# Mutating an antibody Fv against the PNT domain of ETS homologous factor

The target was the PNT domain of ETS homologous factor from Pan paniscus: STCNVSSGFFGGQWHEIHPQYWTKYQVWEWLQHLLDTNQLDASCIPFQEFDINGEHLCSMSLQEFTRAAGTAGQLLYSNLQHLKWNG

The starting Fv, with its heavy chain (HC) and light chain (LC) each numbered sequentially, was: VH: EVQLVQSGAEVKKPGESLKISCKGSGYKSILLIIGWVRQMPGKGLEWMGDILPFISKPTYSEKFKVQVTISADKSISTAYLQWSSLKASDTAMYYCARLALYIDGSSVVAFAYWGQGTLVTVSS VL: DIVMTQTPLSLSVTPGQPASISCRSSQSLLYSGGDNYLHWYLQKPGQSPQLLIYKASNRLSGVPDRFSGSGSGTDFTLKISRVEAEDVGVYYCSQHNEDSATFGQGTKVEIK

In silico complex, binder last:
């Protein structure tokens, strides 16, 4: 693989920070992480629907995730709830 | 290794259109964020905007958002900067740069990699 | 936009002597977690800018240890302990947040 320093591929500070404080860049890193760890094609998550920061992301309901991400919505929502309460 | 290769120098006349490019090579990351920076002759650096080619959604400096268009073609990892009608005051060096989100595992938001620059000269 | 103000704008230094450049931001660059998201770039004559110091005090790999960054909040300093000929160029402080990026005006460092 290519250098992982600037790609955000390295599991850095985002997973050590509560999601409500994430920048939009950390939201995108989280989405990329989920694609990689679940071996999903990049088209499964529409990144343009998540041009938002962590505060906004954490306010989204399951219904909003499903509307934004379709079949991937449950995965995103469930993972985010885990990070919000167990991180 | 990350490399940013910009299109060649341009000599144009006022009123002409222009589209210059910045191609990222050697990577397949969907998190490639490219910024554009202007440097007028003898002047400092000015941020113009950023784009993530994967979603083709630019963020603009207020100063530049009505003056230029930033776009991308994600299939070839290329960002573009374009003018519909050039002015003499657009004469400048234009850099693209990759916005790094991490250095050595530490969160950062900084331009760690820069293209070679594209000199645009607009004169009658 | 966050305004970045550098002083001095020009600096002429005898080789081997120290140099100090100040950068002030109109808003705090100190984020929760304790890091200052202030970066320093060097543009050598005829070259593209290059990242030198990130997050106020961290030298990028390959940057000589005669360069040091310090400061917090709104006030930051870049120091060169012994200026060498290869250090000539224009130094910029910068920040990039979710909305925008800004650069200081630049400080031109010359040998003389």
């Amino acid at each position: 693989s290519t250098c992982n320093v600037s790609s955000g591929f390295f599991g850095g500070q985002w997973h050590e920070i509560h999601p409500q404080y994430w920048t939009k860049y950390q939201v995108w890193e989280w989405l990329q992480h989920l694609l990689d760890t679940n071996q999903l094609d990049a088209s499964c998550i529409p990144f343009q629907e998540f041009d938002i920061n962590g505060e906004h992301l954490c306010s989204m309901s399951l219904q909003e995730f499903t509307r934004a991400a379709g079949t991937a919505g449950q995965l995103l929502y469930s993972n985010l709830q885990h990070l919000k309460w167990n991180g | 290794e990350v490399q940013l290769v910009q299109s060649g120098a341009e000599v144009k006349k006022p009123g002409e259109s222009l589209k210059i490019s910045c191609k990222g090579s050697g990577y397949k990351s969907i998190l490639l964020i490219i910024g554009w920076v202007r440097q007028m002759p003898g002047k400092g650096l000015e941020w113009m905007g950023d784009i993530l080619p994967f979603i083709s959604k630019p963020t603009y400096s207020e100063k530049f958002k009505v003056q230029v268009t930033i776009s991308a073609d994600k299939s070839i990892s290329t960002a573009y900067l374009q003018w519909s009608s050039l002015k003499a005051s657009d004469t400048a060096m234009y850099y693209c740069a990759r916005l790094a989100l991490y250095i050595d595992g530490s969160s950062v938001v900084a331009f760690a990699y820069w293209g070679q620059g594209t000199l645009v000269t607009v004169s009658s | 936009d966050i305004v970045m103000t550098q002083t001095p704008l020009s600096l002429s230094v005898t080789p081997g002597q120290p140099a100090s450049i100040s950068c002030r931001s109109s808003q705090s660059l100190l984020y929760s977690g304790g890091d200052n998201y202030l970066h320093w770039y060097l543009q050598k004559p005829g070259q593209s800018p290059q990242l030198l110091i990130y997050k106020a005090s961290n030298r990028l790999s390959g940057v000589p240890d005669r360069f040091s960054g310090s400061g917090s909040g709104t006030d930051f300093t870049l120091k060169i302990s012994r200026v060498e000929a290869e250090d000539v160029g224009v130094y910029y402080c910068s920040q990039h947040n979710e909305d925008s990026a800004t650069f200081g005006q630049g400080t031109k460092v010359e040998i003389k």

None of these binders was made or assayed, and all structures and binding effects are computed predictions.

## HC L32N and Y102R

HC L32N with Y102R was predicted to be favorable for binding. The starting Fv had no reliable placement on the target, whereas this design settled into one, with HC R102 in CDR-H3 forming a salt bridge to target E29. HC N32 in CDR-H1 made no consistent contact. Although the charges were complementary, neither mutation could be credited separately. The design became the incumbent, the basis for further mutations.

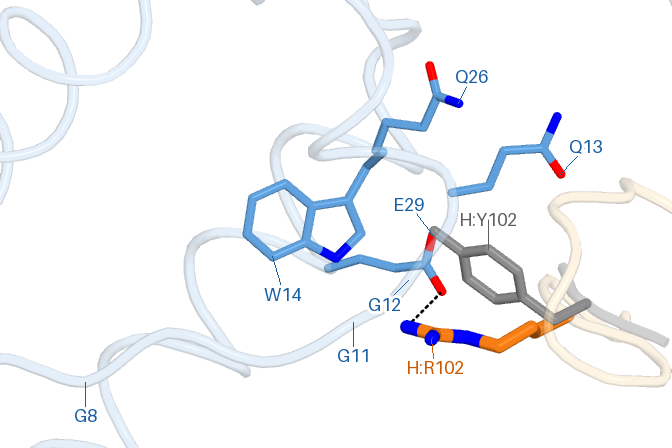
HC Y102R is shown near target W14, Q26 and E29, with the old side chain gray, the new one orange and target residues blue. These views use one predicted model apiece and draw its polar contacts as dashes; only those that persist from model to model count as bonds in the text.

## HC F54K, I55M and R102F

With HC F54K, I55M and R102F, the binder was expected to bind far less avidly. In the incumbent's CDR-H2, HC F54 lay against target A42 and F47, and HC I55 against target F47 and Q48, while HC R102 paired with target E29. The mutant had no dependable pose. Bringing lysine's charge to a nonpolar patch was one plausible cause, but it was not isolated. The incumbent stayed.

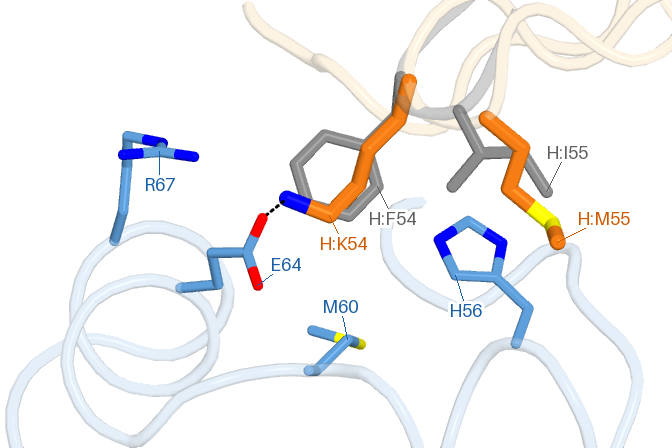
HC F54K and I55M appear with target H56, M60, E64 and R67, the old binder overlaid on the new pose.

## HC G105S

Compared with the incumbent, HC G105S produced roughly equivalent predicted binding and was not kept. This CDR-H3 glycine had grazed target G12 and Q13, and serine merely brushed target F9, G11 and G12. Elsewhere, gains such as a hydrogen bond from HC R102 to the target G11 backbone came with losses such as HC F54 against target A42. The exchanges may have balanced out.

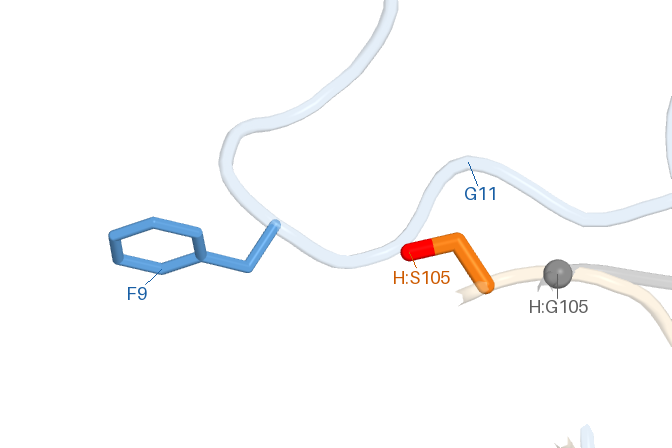
HC G105S is shown beside target F9 and G11.

## HC L52D

HC L52D, within CDR-H2, disfavored binding in the prediction and was dropped. Leucine had rested on target W28, but with aspartate the Fv could not be placed with confidence. A short, strongly hydrated carboxylate was probably a poor substitute for hydrocarbon against the indole ring.

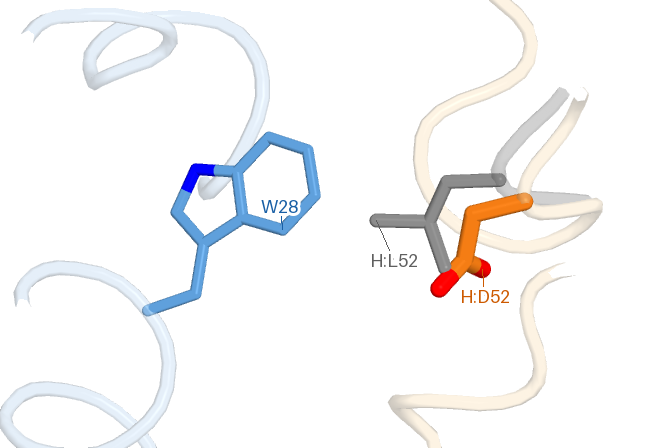
HC L52D is shown with target W28.

## HC L52I

For HC L52I, computed affinity went sharply down, and the incumbent stood. Leucine's contact with target W28 again gave way to an uncertain pose. Because the two side chains are isomers, hydrophobicity alone seemed insufficient here. Isoleucine branches next to the backbone, which may have misplaced its bulk or disturbed the loop.

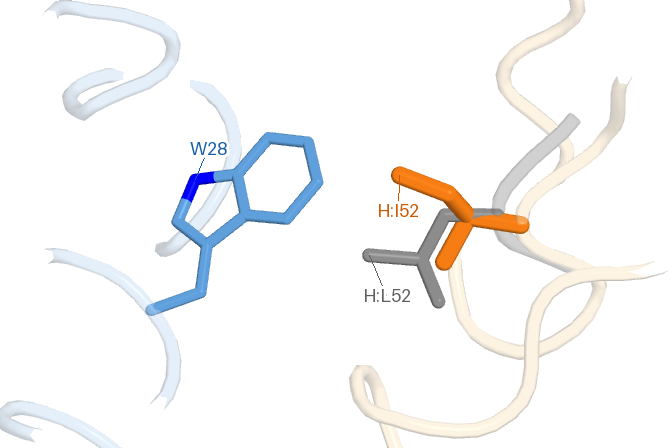
HC L52I is shown with target W28.

## HC V109P

The modelled effect of HC V109P on binding was unfavorable, so valine remained. Both residues met target Y25 from CDR-H3, but nearby HC L101 lost its packing against target Y25 and E29. New contacts from HC L31 to target Q32 and HC R102 to target G11 apparently did not compensate. Proline's constrained backbone may have preserved the local contact at a neighbor's expense.

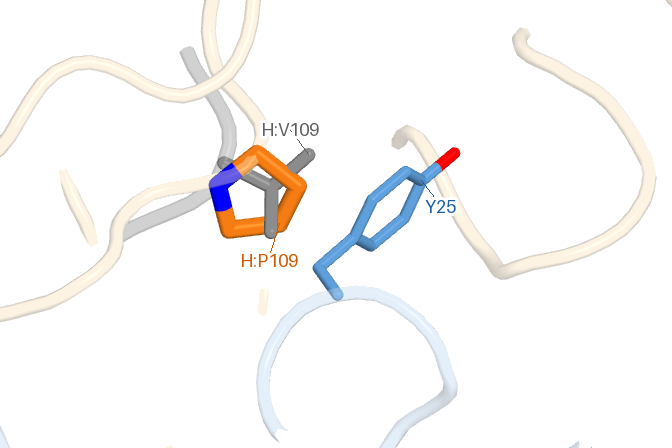
HC V109P appears next to target Y25.

## HC I55N and S107R

With HC I55N and S107R, the binder was predicted to hold the target less avidly. HC I55 had covered target F47 and Q48, whereas asparagine touched and hydrogen-bonded to target D51. HC S107 in CDR-H3 had hydrogen-bonded to target Q26. Arginine instead lay across target Q13, Q26 and E29, forming a salt bridge to the last and a hydrogen bond to the target F10 backbone.

The pose shifted, and HC I30, L31 and F54 changed partners. The added polar contacts may have cost the Fv its earlier fit, although the blame could not be divided. Neither mutation was retained.

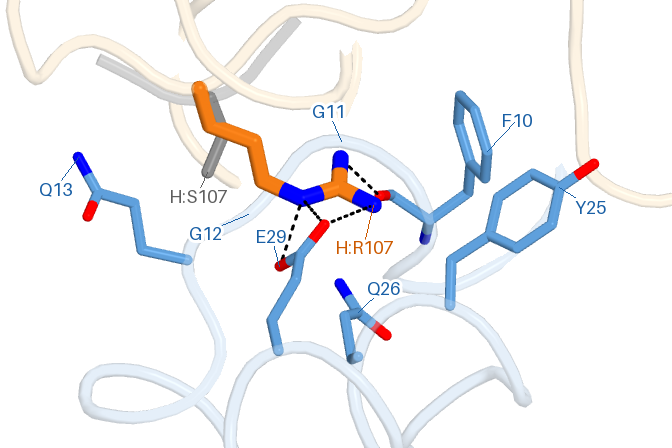
HC S107R appears with target F10, Q13, Q26 and E29, the old binder superimposed on the new pose.

## HC F54A, K57S and V109P

Relative to the incumbent, HC F54A, K57S and V109P produced looser computed binding and were discarded. HC F54 had contacted target A42 and F47, HC K57 had formed a salt bridge with target D51, and HC V109 had met target Y25. No trustworthy pose remained. Removing a ring and a charge pair could both have mattered, but the proline had already been unfavorable alone.

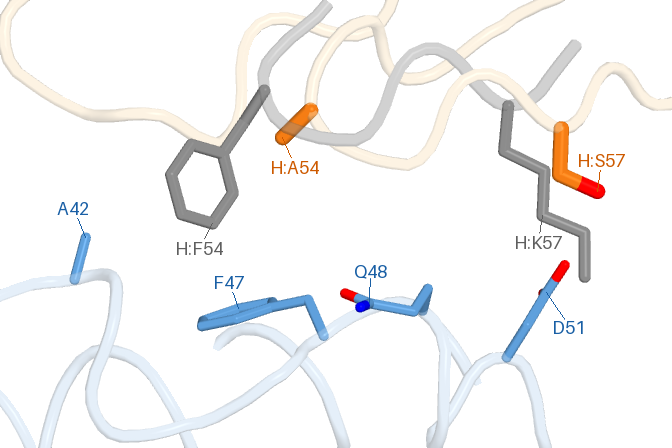
HC F54A and K57S are shown with target A42, F47, Q48 and D51.

## HC F54Y

HC F54Y, within CDR-H2, was predicted to favor binding. Phenylalanine had leaned on target A42 and F47. Tyrosine gave up the latter contact but kept the former and added a hydrogen bond to the target A42 backbone. Meanwhile, HC L31 replaced HC I30 against target Q32. The position seemed to suit a ring with a polar tip, able to pack while reaching the main chain. This design became the incumbent.

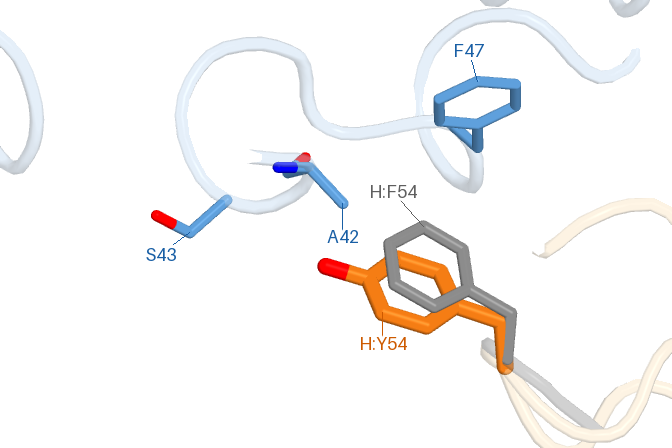
HC F54Y is shown with target A42, S43 and F47.

## HC I30M and V109M with LC S32M

Predicted affinity fell with HC I30M, HC V109M and LC S32M, and none was carried forward. Each methionine kept its predecessor's partners: target A42 and F47 at HC 30, target Y25 at HC 109, and target Y21 at LC 32. HC Y54 moved from target A42 to F47, and HC S107 gained a hydrogen bond to target H15. These contacts did not clearly explain the decline, though ordering flexible methionines may have carried a cost.

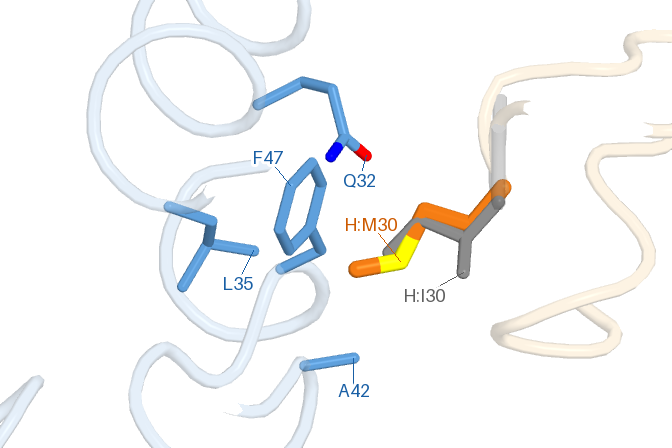
HC I30M appears among target Q32, L35, A42 and F47.

## HC I30P

HC I30P was computed to be strongly unfavorable for binding and was rejected. Isoleucine had reached from CDR-H1 to target A42 and F47, while the proline design had no well-defined placement. Proline offers less reach and lacks a backbone amide hydrogen, so both packing and loop shape may have suffered.

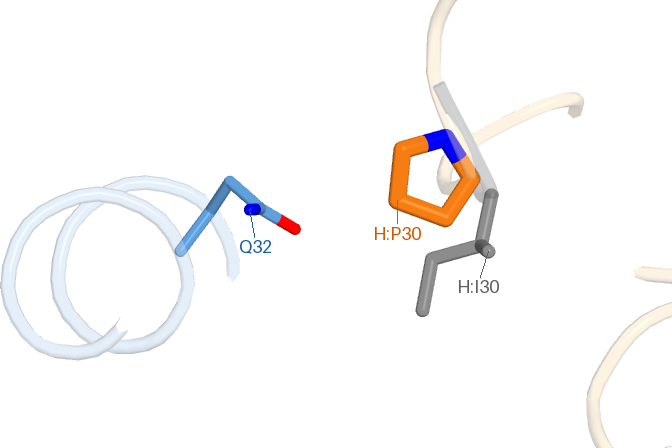
HC I30P is shown near target Q32, the old binder overlaid on the new pose.

## HC L52F and S106Q with LC S32P

With HC L52F, HC S106Q and LC S32P, the binder was expected to bind more avidly. HC F52 kept leucine's contact with target W28 and extended to target F47. HC 106 had no lasting contact before or after, and LC 32 stayed against target Y21. HC S29 also gained contact with target Q32. Broader aromatic packing at HC 52 was a reasonable explanation, but no design separated it from the other mutations. All three entered the new incumbent.

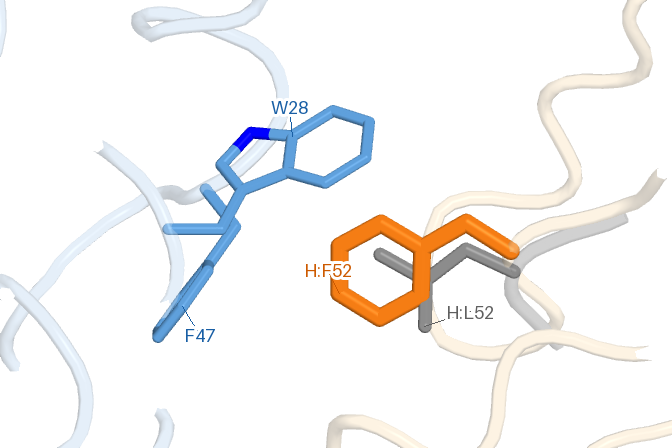
HC L52F is shown with target W28 and F47.

## HC R102N and Q106R

Set against the incumbent, HC R102N and Q106R gave about equivalent modelled binding and were not adopted. HC R102 had lain along target W14 and E29 and formed a salt bridge with the glutamate, which asparagine scarcely reached. HC 106 still had no steady partner, and HC L99 lost contact with target Y25. The salt bridge thus appeared dispensable, although the new arginine preserved the loop's net charge and might have compensated.

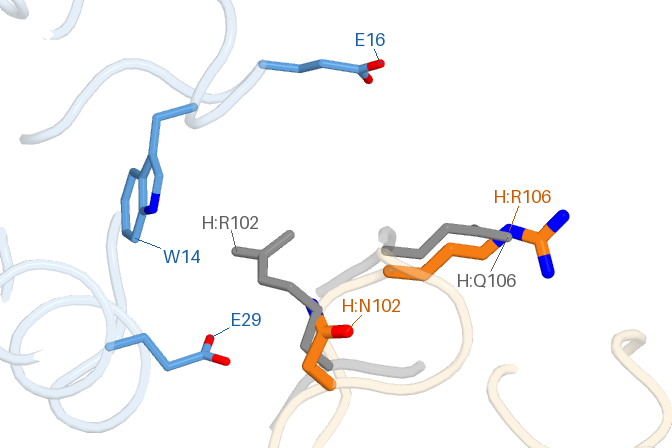
HC R102N and Q106R appear with target W14, E16 and E29.

## LC G33D

LC G33D, within CDR-L1, had an essentially neutral influence on predicted binding, and glycine was kept. Both residues only skimmed target I17. Packing was gained between LC P32 and target I17 and between HC K57 and target D51, but lost between LC Y31 and target T23. The position was probably peripheral enough to leave a carboxylate solvated.

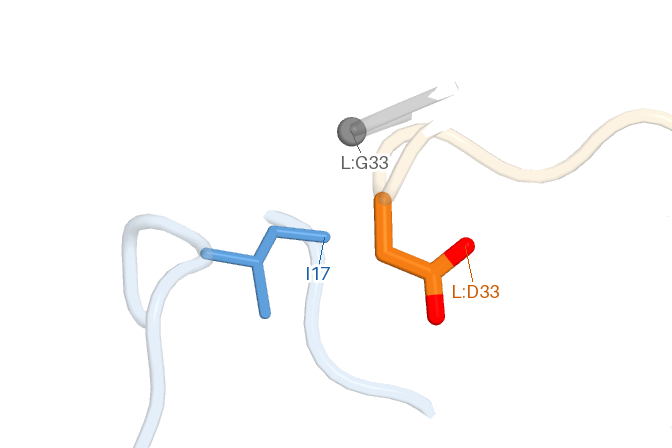
LC G33D is shown beside target I17.

## HC S107K

HC S107K sent computed affinity down, leaving the incumbent in place. Lysine exchanged serine's hydrogen bond to target Q26 for packing against target W14, H15 and Q26 and a salt bridge to target E29. However, HC L31 lost target F47, HC L101 lost target E29, and LC Y31 lost its packing against target T23. LC D35 also approached the like-charged target E16. Despite a new hydrogen bond from HC D50 to target Y25, the long cation seemed to unsettle the surrounding fit, as arginine may have done earlier.

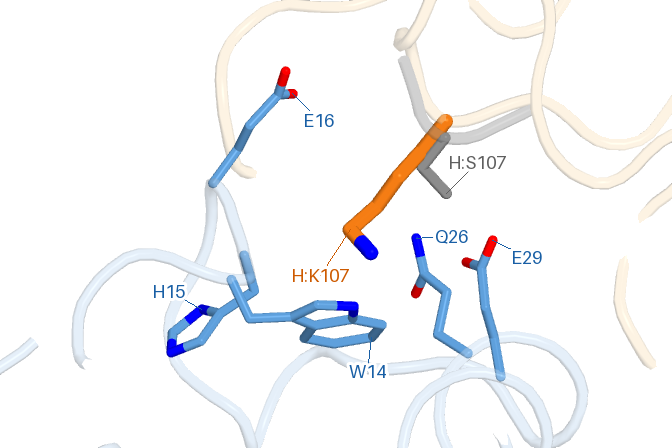
HC S107K appears among target W14, H15, E16, Q26 and E29.

## HC R102K

HC R102K had no appreciable predicted effect on binding and was not kept. Lysine only grazed target Q13 and E29, giving up arginine's salt bridge and its packing against target W14. HC S107 switched its hydrogen bond from target Q26 to E29. This single mutation strengthened the inference that the salt bridge contributed little or was easily replaced.

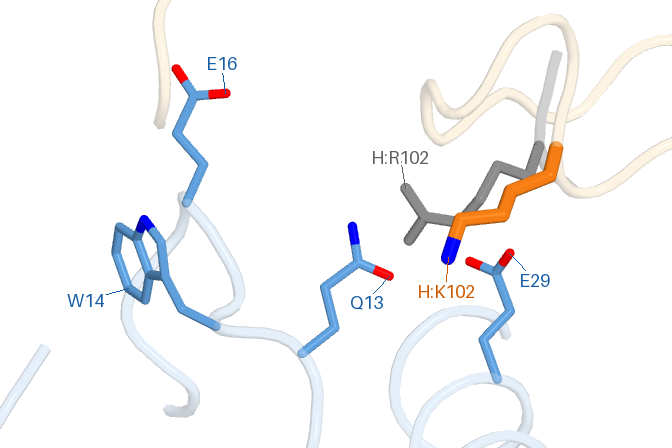
HC R102K is shown with target Q13, W14, E16 and E29.

## The resulting Fv and the target's preferences

The best design carried HC L32N, L52F, F54Y, Y102R and S106Q together with LC S32P. It was predicted to bind far better than the starting Fv, with moderate confidence in the modelled interface.

Its sequence was: VH: EVQLVQSGAEVKKPGESLKISCKGSGYKSILNIIGWVRQMPGKGLEWMGDIFPYISKPTYSEKFKVQVTISADKSISTAYLQWSSLKASDTAMYYCARLALRIDGQSVVAFAYWGQGTLVTVSS VL: DIVMTQTPLSLSVTPGQPASISCRSSQSLLYPGGDNYLHWYLQKPGQSPQLLIYKASNRLSGVPDRFSGSGSGTDFTLKISRVEAEDVGVYYCSQHNEDSATFGQGTKVEIK

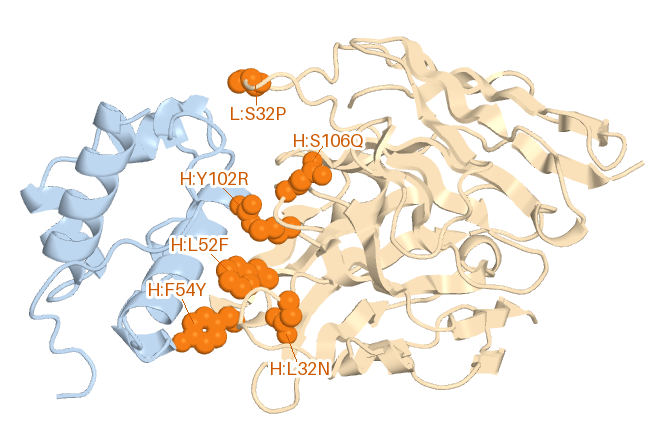
The whole final complex is shown with the target pale blue, the binder pale orange and side chains that differ from the start as orange spheres.

The predictions favored nonpolar coverage of target Y25, W28, A42 and F47. HC I30, L31, I33, F52 and I55 covered the region around target W28 and F47, while HC I33, L99, L101 and V109 and LC H96 surrounded target Y25. HC 52 accommodated leucine or phenylalanine. HC 54 did best with tyrosine against target A42, although its backbone hydrogen bond was not evident in the final model.

Around this core, the favored design paired HC K57 with target D51 and the small, polar HC S107 with target Q26. LC Y31 and E98, neither of them varied, hydrogen-bonded to the target backbone at Y21, T23 and K24. HC 105, HC 106 and LC 33 tolerated the substitutions tried, and HC 102 accepted other polar residues without its salt bridge.

The predictions argued against aspartate or isoleucine at HC 52, proline at HC 30 or 109, and long cations at HC 107. Less certainly, because the mutations came in groups, they disfavored removing the ring at HC 54 or replacing HC I55. Overall, they favored preserving the fit around the target's aromatic residues over adding salt bridges to target E29.